Researcher: The target is a ChrR-like cupin domain-containing protein from Cyanophyceae, possibly just one domain of it: MIYKDIFKQGYDYQALAWSPFREGVEIHKLYGADSGAEAALLKYEVGAKVPRHTHAGFEHIFILEGTQSDQNGTYEAGTLVINSPSTNHDVYSKDGCVVLIIWEKPVVMEN

The starting design is a 92-residue helical minibinder: NKELEELFKEVKEFKKELKKNPEEALRKYKDKAYEIAKTLKELSGGKKKYMKVMYKIIDIVRPGDLNGVKELEELLDKLEEVFKEVEKELNQ

Computed backbone of the complex, before any changes:
Amino acid sequence: MIYKDIFKQGYDYQALAWSPFREGVEIHKLYGADSGAEAALLKYEVGAKVPRHTHAGFEHIFILEGTQSDQNGTYEAGTLVINSPSTNHDVYSKDGCVVLIIWEKPVVMEN
Amino acid sequence: NKELEELFKEVKEFKKELKKNPEEALRKYKDKAYEIAKTLKELSGGKKKYMKVMYKIIDIVRPGDLNGVKELEELLDKLEEVFKEVEKELNQ
């Protein structure tokens, strides 16, 4: 499976097949494994928020378009964020964003 | 209508498999939950009151957490009620 030019300026992320994931967030799944490992593209609407969650394994977030914020800062396109196991954050995207995300294990949402 | 009937059938099958073998059902429906959500969004116009149940289901299915199976069964019952409400709106 090859996504040519996905990191290039002007790639048309909107043309990908998106499915609902969370309020204000859609998913384009790349793969999933029996271990729980998953890779996907996520698309955040303007002003979308993800409730606080805890990382069960390493989480890699590559910002492809727009911005994403958490308690530690605001991340622009071209940024790689690595979240270590047992850490938590909540996520906000003021202007919307598209990210590549790779989970070793699914996050645990706080009820 | 035809798509909605397929959603009912799929959720009924999910509920049966969840009772029979919860671990296997959670693995099988990990990806199928996204397909169900996509179809529900198309049929319901993406109304938040209907999509909320589906987001909660996805949150339990993705990690495969067996502690969530009882809540998931309740959510699947609620999802069937959502399908009935959407069906009524489509017939108007």

Where do they meet?

Modeller: The binder's second and third helices face a patch of target strands and loops. Pro20, Phe21, Ile27 and Trp103 offer nonpolar surface there, among the charged Arg22, Glu23, Glu26, Lys29 and Glu38. Every structure and effect we discuss is computed, with no experimental confirmation. Edits are always to the binder, and each variant is compared with the reference, the best design so far.

Researcher: Do valine in place of Ala37, isoleucine in place of Met51 and valine in place of Arg62 tend to improve or spoil binding?

Modeller: They spoil it badly in the prediction, leaving no reliable pose. Ala37 and Met51 both rest on the target's Pro20, where branched side chains may fit poorly. Valine also cannot reproduce Arg62's salt bridge to the target's Glu38.

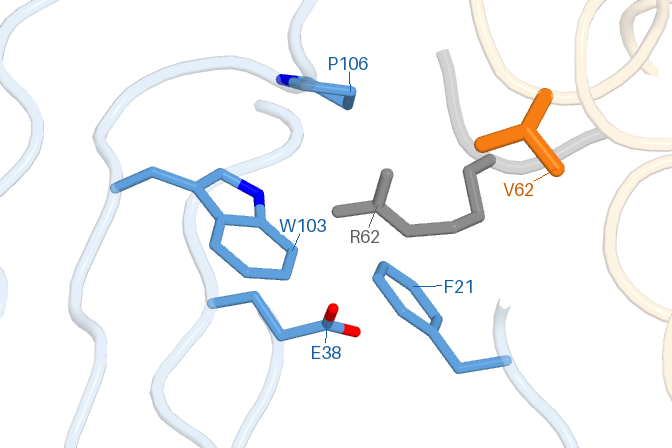
Valine in place of Arg62 near the target's Phe21, Glu38 and Trp103, with the old side chain gray, the new one orange and target residues blue. Here and below, any dashes link polar atoms that lie close in one sampled model; only those that persist from model to model count as bonds in the text.

Researcher: Explain briefly how arginine in place of Lys30, methionine in place of Tyr34 and methionine in place of Glu73 change binding.

Modeller: They boost predicted binding, so this becomes the reference. Lys30 only grazes the target, whereas arginine hydrogen-bonds to the backbone of its Ala33, a plausible source of the gain. Met34 keeps tyrosine's packing against the target's Phe21 and Ile27. Position 73, on the fourth helix, has no lasting contact either way.

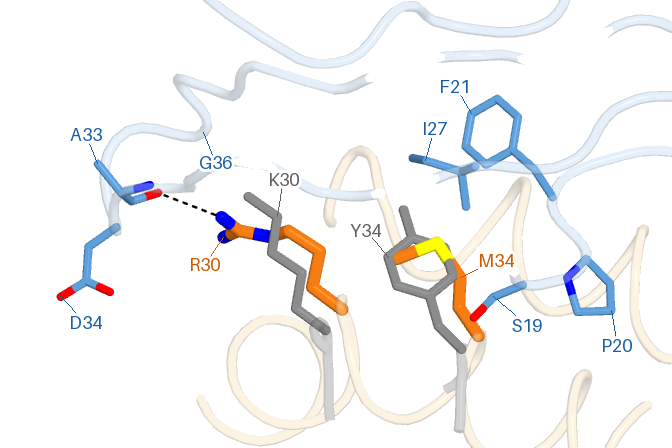
Methionine in place of Tyr34 and arginine in place of Lys30, with the target's Phe21, Ile27 and Ala33.

Researcher: How do tyrosine in place of Met34 and methionine in place of both Arg62 and Pro63 change affinity?

Modeller: They probably leave it about unchanged, and the reference stays. Tyr34 adds contact with the target's Lys29, and the methionines cover its Trp103, Pro106 and Val108. That packing may offset losing Arg62's salt bridge.

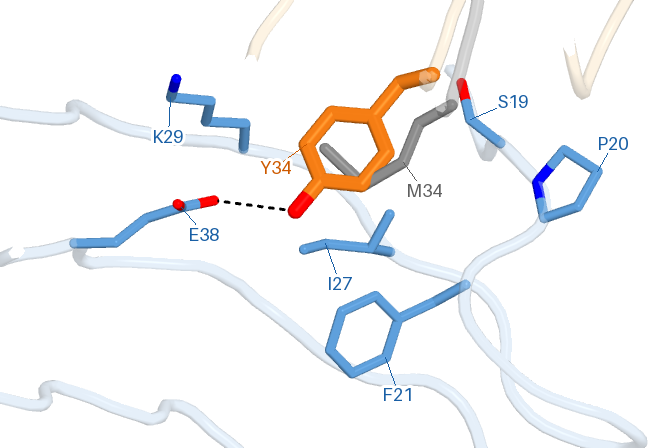
Tyrosine in place of Met34, with the target's Phe21, Ile27 and Lys29.

Researcher: Would a variant with arginine in place of Met34 and histidine in place of Lys41 bind less well than the reference?

Modeller: No, it is predicted to bind better, and both edits carry forward. Arg34 still lies against the target's Phe21 and Ile27 but adds a salt bridge to Glu38. Its long stem and charged tip seem suited to a nonpolar patch bordered by an acid. His41 stays on the target's Pro20 but gives up lysine's bridge to Glu26.

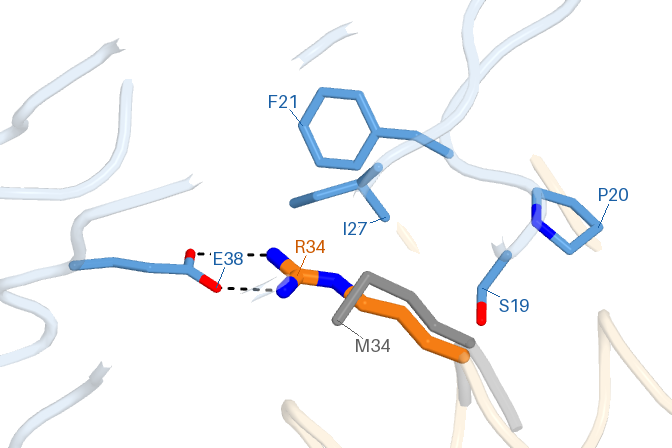
Arginine in place of Met34, with the target's Phe21, Ile27 and Glu38.

Researcher: I'm tempted to drop the variant with isoleucine in place of Ala37, lysine in place of Asp59 and histidine in place of Arg62. Would I miss a better binder?

Modeller: No, drop it; predicted binding declines sharply. Salt bridges to the target's Arg22 and Glu38 go with Asp59 and Arg62, and lysine brings a positive charge toward Arg22. Ile37 still touches the target's Pro20, but its bulk may shift the helix, since Arg34 leaves the target's Ile27.

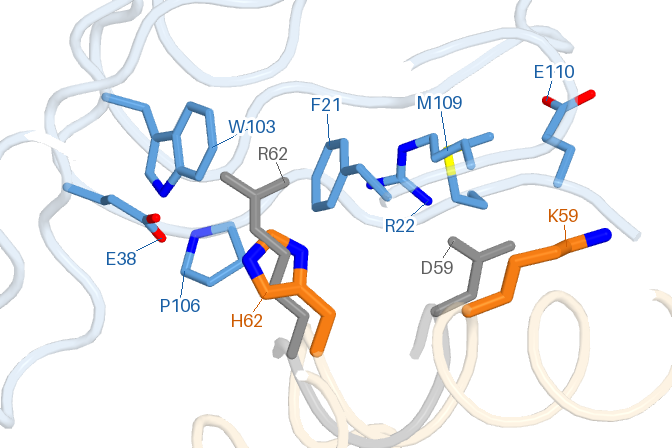
Histidine in place of Arg62 and lysine in place of Asp59, with the target's Arg22, Glu38 and Trp103.

Researcher: Does tryptophan in place of Arg34, with isoleucine in place of both Arg62 and Pro63, help or hurt?

Modeller: It hurts greatly in the model, which finds no dependable pose. Both arginines that pair with the target's Glu38 are gone, perhaps leaving that acid uncompensated among nonpolar groups.

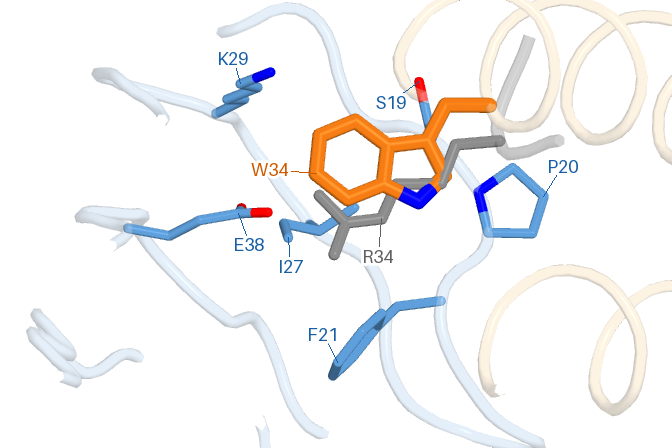
Tryptophan in place of Arg34, with the target's Phe21, Ile27 and Glu38.

Researcher: What do glycine in place of Asp31 and phenylalanine in place of both Arg34 and His41 do?

Modeller: They erode predicted binding severely. The rings keep the old packing on the target's Phe21, Ile27 and Pro20, but the bridges from Asp31 to its Lys29 and from Arg34 to its Glu38 disappear. Glycine may also loosen the helix.

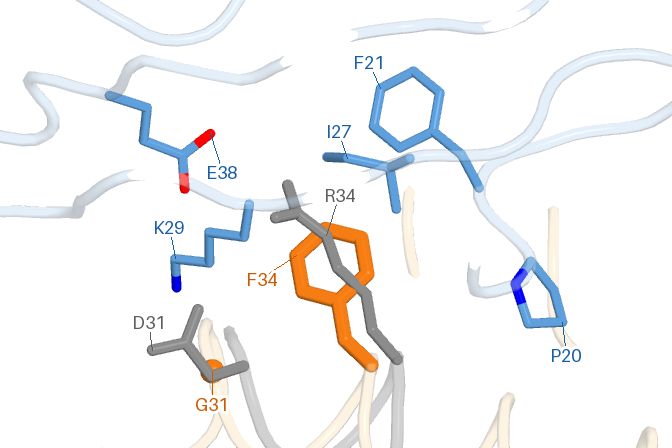
Phenylalanine in place of Arg34 and glycine in place of Asp31, with the target's Phe21, Lys29 and Glu38.

Researcher: What happens to affinity with histidine in place of Arg30 and glutamate in place of Asp31?

Modeller: It is expected to fall. Position 30 only skims the target before and after, and Glu31 keeps the bridge to the target's Lys29. The cost may be indirect: the binder's Arg62 loses the target's Phe21, Glu38 and Trp103, suggesting a shifted fit.

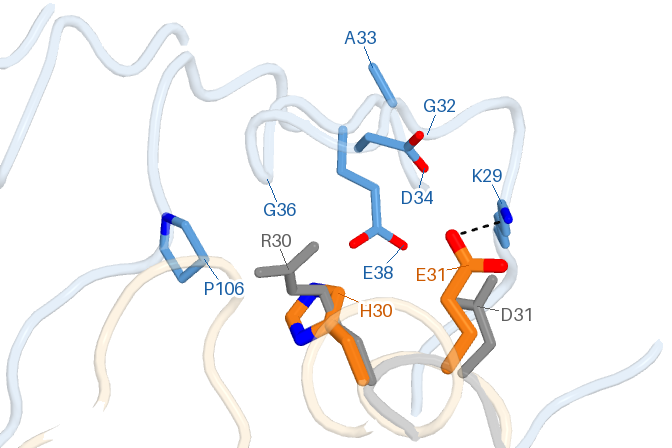
Glutamate in place of Asp31 and histidine in place of Arg30, with the target's Lys29, Ala33 and Glu38.

Researcher: Would alanine in place of Asp31, phenylalanine in place of Tyr55 and glycine in place of Arg62 bind less well?

Modeller: No, about as well by prediction, so the reference stands. Phe55 covers the target's Pro20 through Glu23 as tyrosine does, suggesting the hydroxyl is dispensable. Asp31's bridge and nearly all of Arg62's contacts vanish, while Arg30 gains a backbone hydrogen bond to the target's Asp34. The contacts don't fully explain this tolerance.

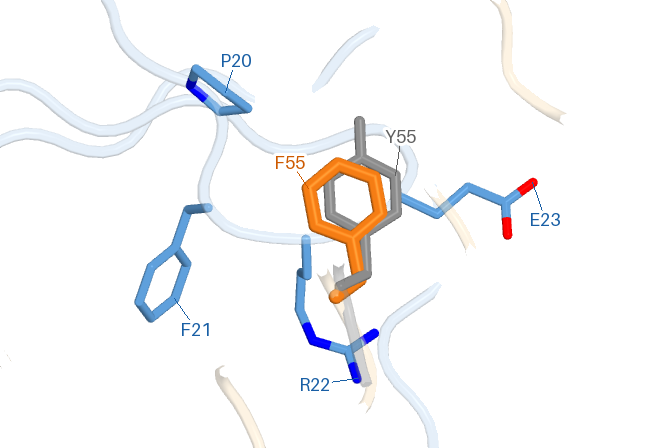
Phenylalanine in place of Tyr55, with the target's Pro20, Phe21, Arg22 and Glu23.

Researcher: If I skip aspartate in place of Tyr55 with proline in place of both Arg34 and Asp59, do I miss a better binder?

Modeller: No, predicted binding collapses, with no credible pose. Prolines probably disrupt both contact helices, and aspartate replaces a broad ring with a negative charge near the target's Glu23.

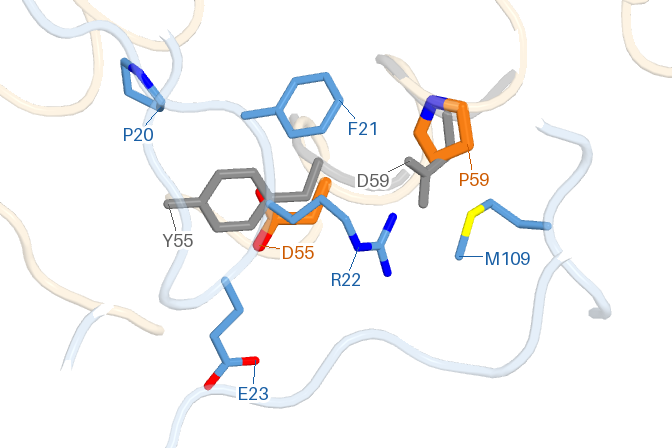
Aspartate in place of Tyr55 and proline in place of Asp59, laid onto the earlier pose by the target's Arg22 and Glu23.

Researcher: Do asparagine in place of Arg34, leucine in place of His41 and histidine in place of Tyr55 improve or spoil binding?

Modeller: They spoil it heavily in the prediction, and no pose is trustworthy. Short, neutral asparagine probably cannot span the target's Phe21, Ile27 and Glu38 as arginine does. The other edits alter packing around its Pro20, so blame is uncertain.

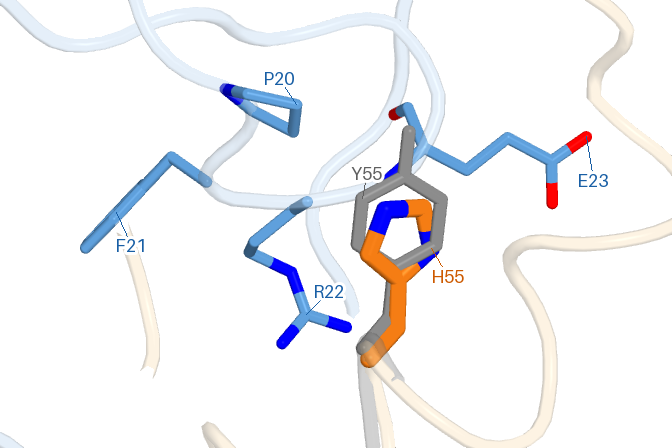
Histidine in place of Tyr55, laid onto the earlier pose by the target's Pro20 through Glu23.

Researcher: Describe the effect of proline in place of Ile58, phenylalanine in place of Arg62 and isoleucine in place of Lys78.

Modeller: Modelled binding erodes drastically, without a settled pose. Ile58 only brushes the target and Lys78 has no regular contact, but proline could kink the third helix. Phe62 also forfeits a bridge to the target's Glu38.

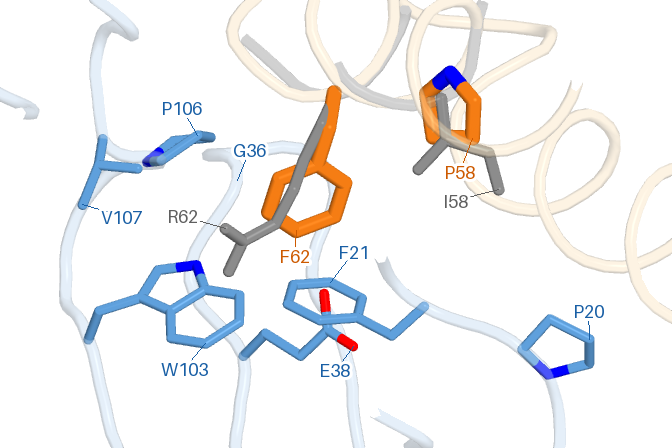
Phenylalanine in place of Arg62 and proline in place of Ile58, with the target's Phe21, Glu38 and Trp103.

Researcher: How do lysine in place of both Glu6 and His41, and glutamine in place of Pro63, change affinity?

Modeller: They probably raise it, and this is the new reference. Lys41 restores the bridge to the target's Glu26 while staying on Pro20. Gln63 hydrogen-bonds to the backbone of the target's Val107, which proline hardly reaches. Either could contribute. Position 6, on the first helix, makes no persistent contact.

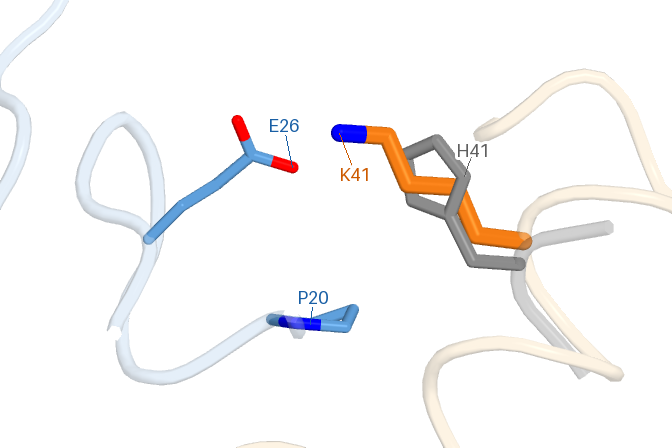
Lysine in place of His41, with the target's Pro20 and Glu26.

Researcher: Would lysine in place of Arg34, leucine in place of Ile58 and glutamine in place of Asp59 bind less well?

Modeller: Yes, far less well in the model. Leu58 gains packing on the target's Pro20 and Lys34 keeps the bridge to Glu38, but positions 34 and 55 both lose the target's Phe21. Bridges from Asp59 to its Arg22 and from Arg62 to its Glu38 also go. Keeping the charge at 34 apparently isn't enough here.

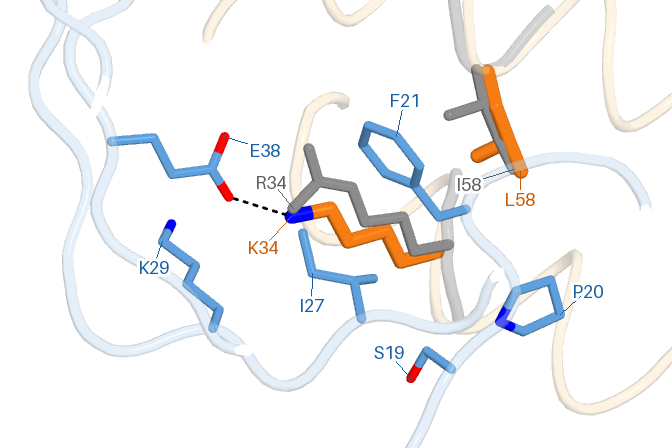
Lysine in place of Arg34 and leucine in place of Ile58, with the target's Pro20, Phe21 and Glu38.

Researcher: Would dropping isoleucine in place of Arg30, tryptophan in place of Lys38 and alanine in place of Arg62 cost me a better binder?

Modeller: No, predicted binding drops steeply, with no convincing pose. Isoleucine cannot make Arg30's hydrogen bond to the target's Ala33, and tryptophan may crowd its Pro20, where Lys38 rests. Ala62 is a weaker suspect, since an earlier variant tolerates glycine there.

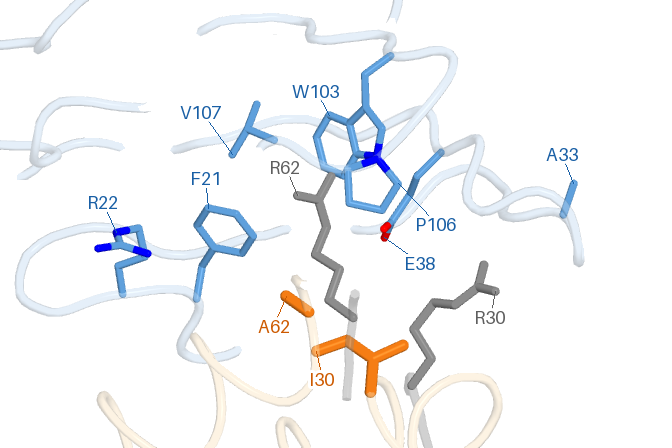
Alanine in place of Arg62 and isoleucine in place of Arg30, with the target's Ala33, Glu38 and Trp103.

Researcher: Do threonine in place of Arg27, glutamine in place of Arg34 and tryptophan in place of Ala37 help or harm binding?

Modeller: They harm predicted binding greatly, and the pose becomes uncertain. Arg27 normally touches the target's Asp34, glutamine lacks the charge to pair with its Glu38, and tryptophan probably overfills the space against its Pro20.

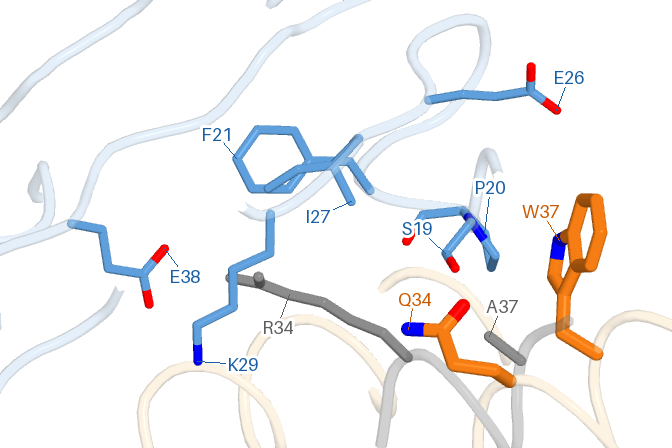
Glutamine in place of Arg34 and tryptophan in place of Ala37, with the target's Pro20, Phe21 and Glu38.

Researcher: Briefly, how do lysine in place of Arg27, proline in place of Ile58 and serine in place of Asp59 affect binding?

Modeller: They erode it severely in the prediction, giving no reliable pose. Lysine keeps the charge near the target's Asp34, while serine cannot form a salt bridge with its Arg22. Proline within the helix is again a likely culprit.

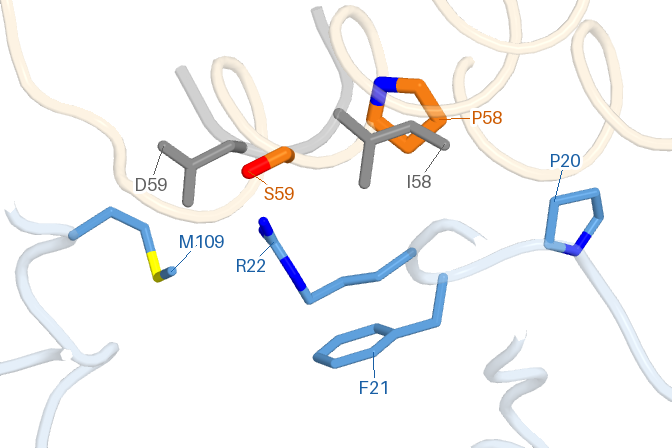
Serine in place of Asp59 and proline in place of Ile58, with the target's Phe21 and Arg22.

Researcher: How does affinity respond to histidine in place of Tyr55, serine in place of Asp59 and leucine in place of Arg62?

Modeller: It probably stays about level, so the reference is kept. Two salt bridges go and His55 leaves the target's Phe21, but Leu62 still covers Phe21 and Ile58 now joins it. Removing Arg62 may also ease repulsion from the target's Arg22. This suggests His55 and Ser59 alone don't explain the earlier losses.

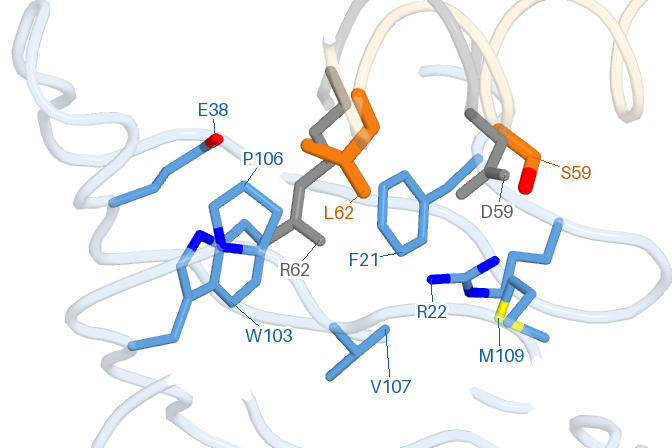
Leucine in place of Arg62 and serine in place of Asp59, with the target's Phe21, Arg22 and Pro106.

Researcher: Would alanine in place of Arg27 with glutamate in place of Ala37 bind less well?

Modeller: Yes, much less well by prediction, with no stable placement. Alanine probably cannot reach the target's Asp34, and glutamate pushes bulk and charge toward its Pro20. Either could be responsible.

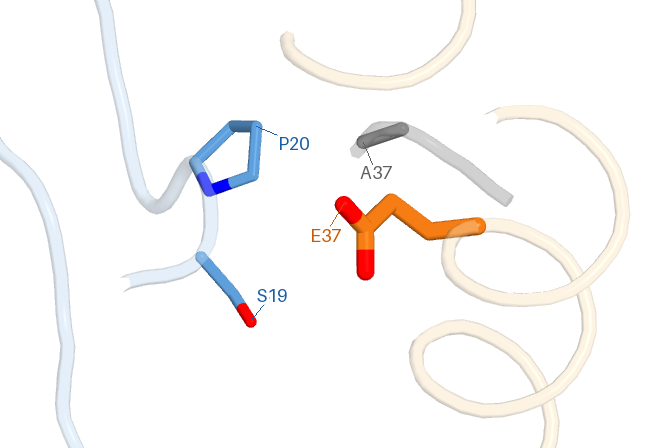
Glutamate in place of Ala37, with the target's Ser19 and Pro20.

Researcher: Which design is best overall?

Modeller: The current reference, predicted to bind far better than the start, with a confidently modelled interface. It differs by Lys6, Arg30, Arg34, Gln63 and Met73: NKELEKLFKEVKEFKKELKKNPEEALRKYRDKAREIAKTLKELSGGKKKYMKVMYKIIDIVRQGDLNGVKELMELLDKLEEVFKEVEKELNQ

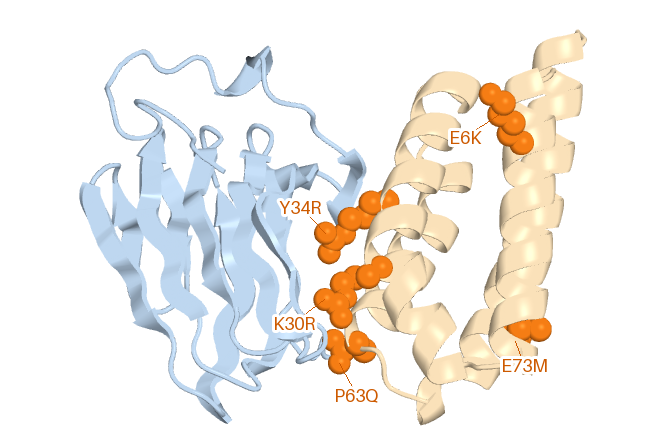
The final complex, with the target pale blue, the binder pale orange and side chains that differ from the start as orange spheres.

Researcher: So what does this target want from a binder?

Modeller: The predictions favor close packing around its Pro20 and Phe21, edged by complementary charges. On the binder's second helix, that means arginine at 34 to span the target's Phe21, Ile27 and Glu38, small alanine at 37 against its Pro20, and lysine at 41 for its Glu26. On the third, they favor a ring at 55, with Met51 on the target's Pro20 and Lys48 paired with its Glu23. Arg30 and Gln63 add hydrogen bonds to the target's backbone. Asp31, Asp59 and Arg62 make salt bridges but appear replaceable in some combinations.

They disfavor prolines inside the contact helices, larger residues at 37, and giving up Arg34. Because the edits come in groups, each preference remains an inference.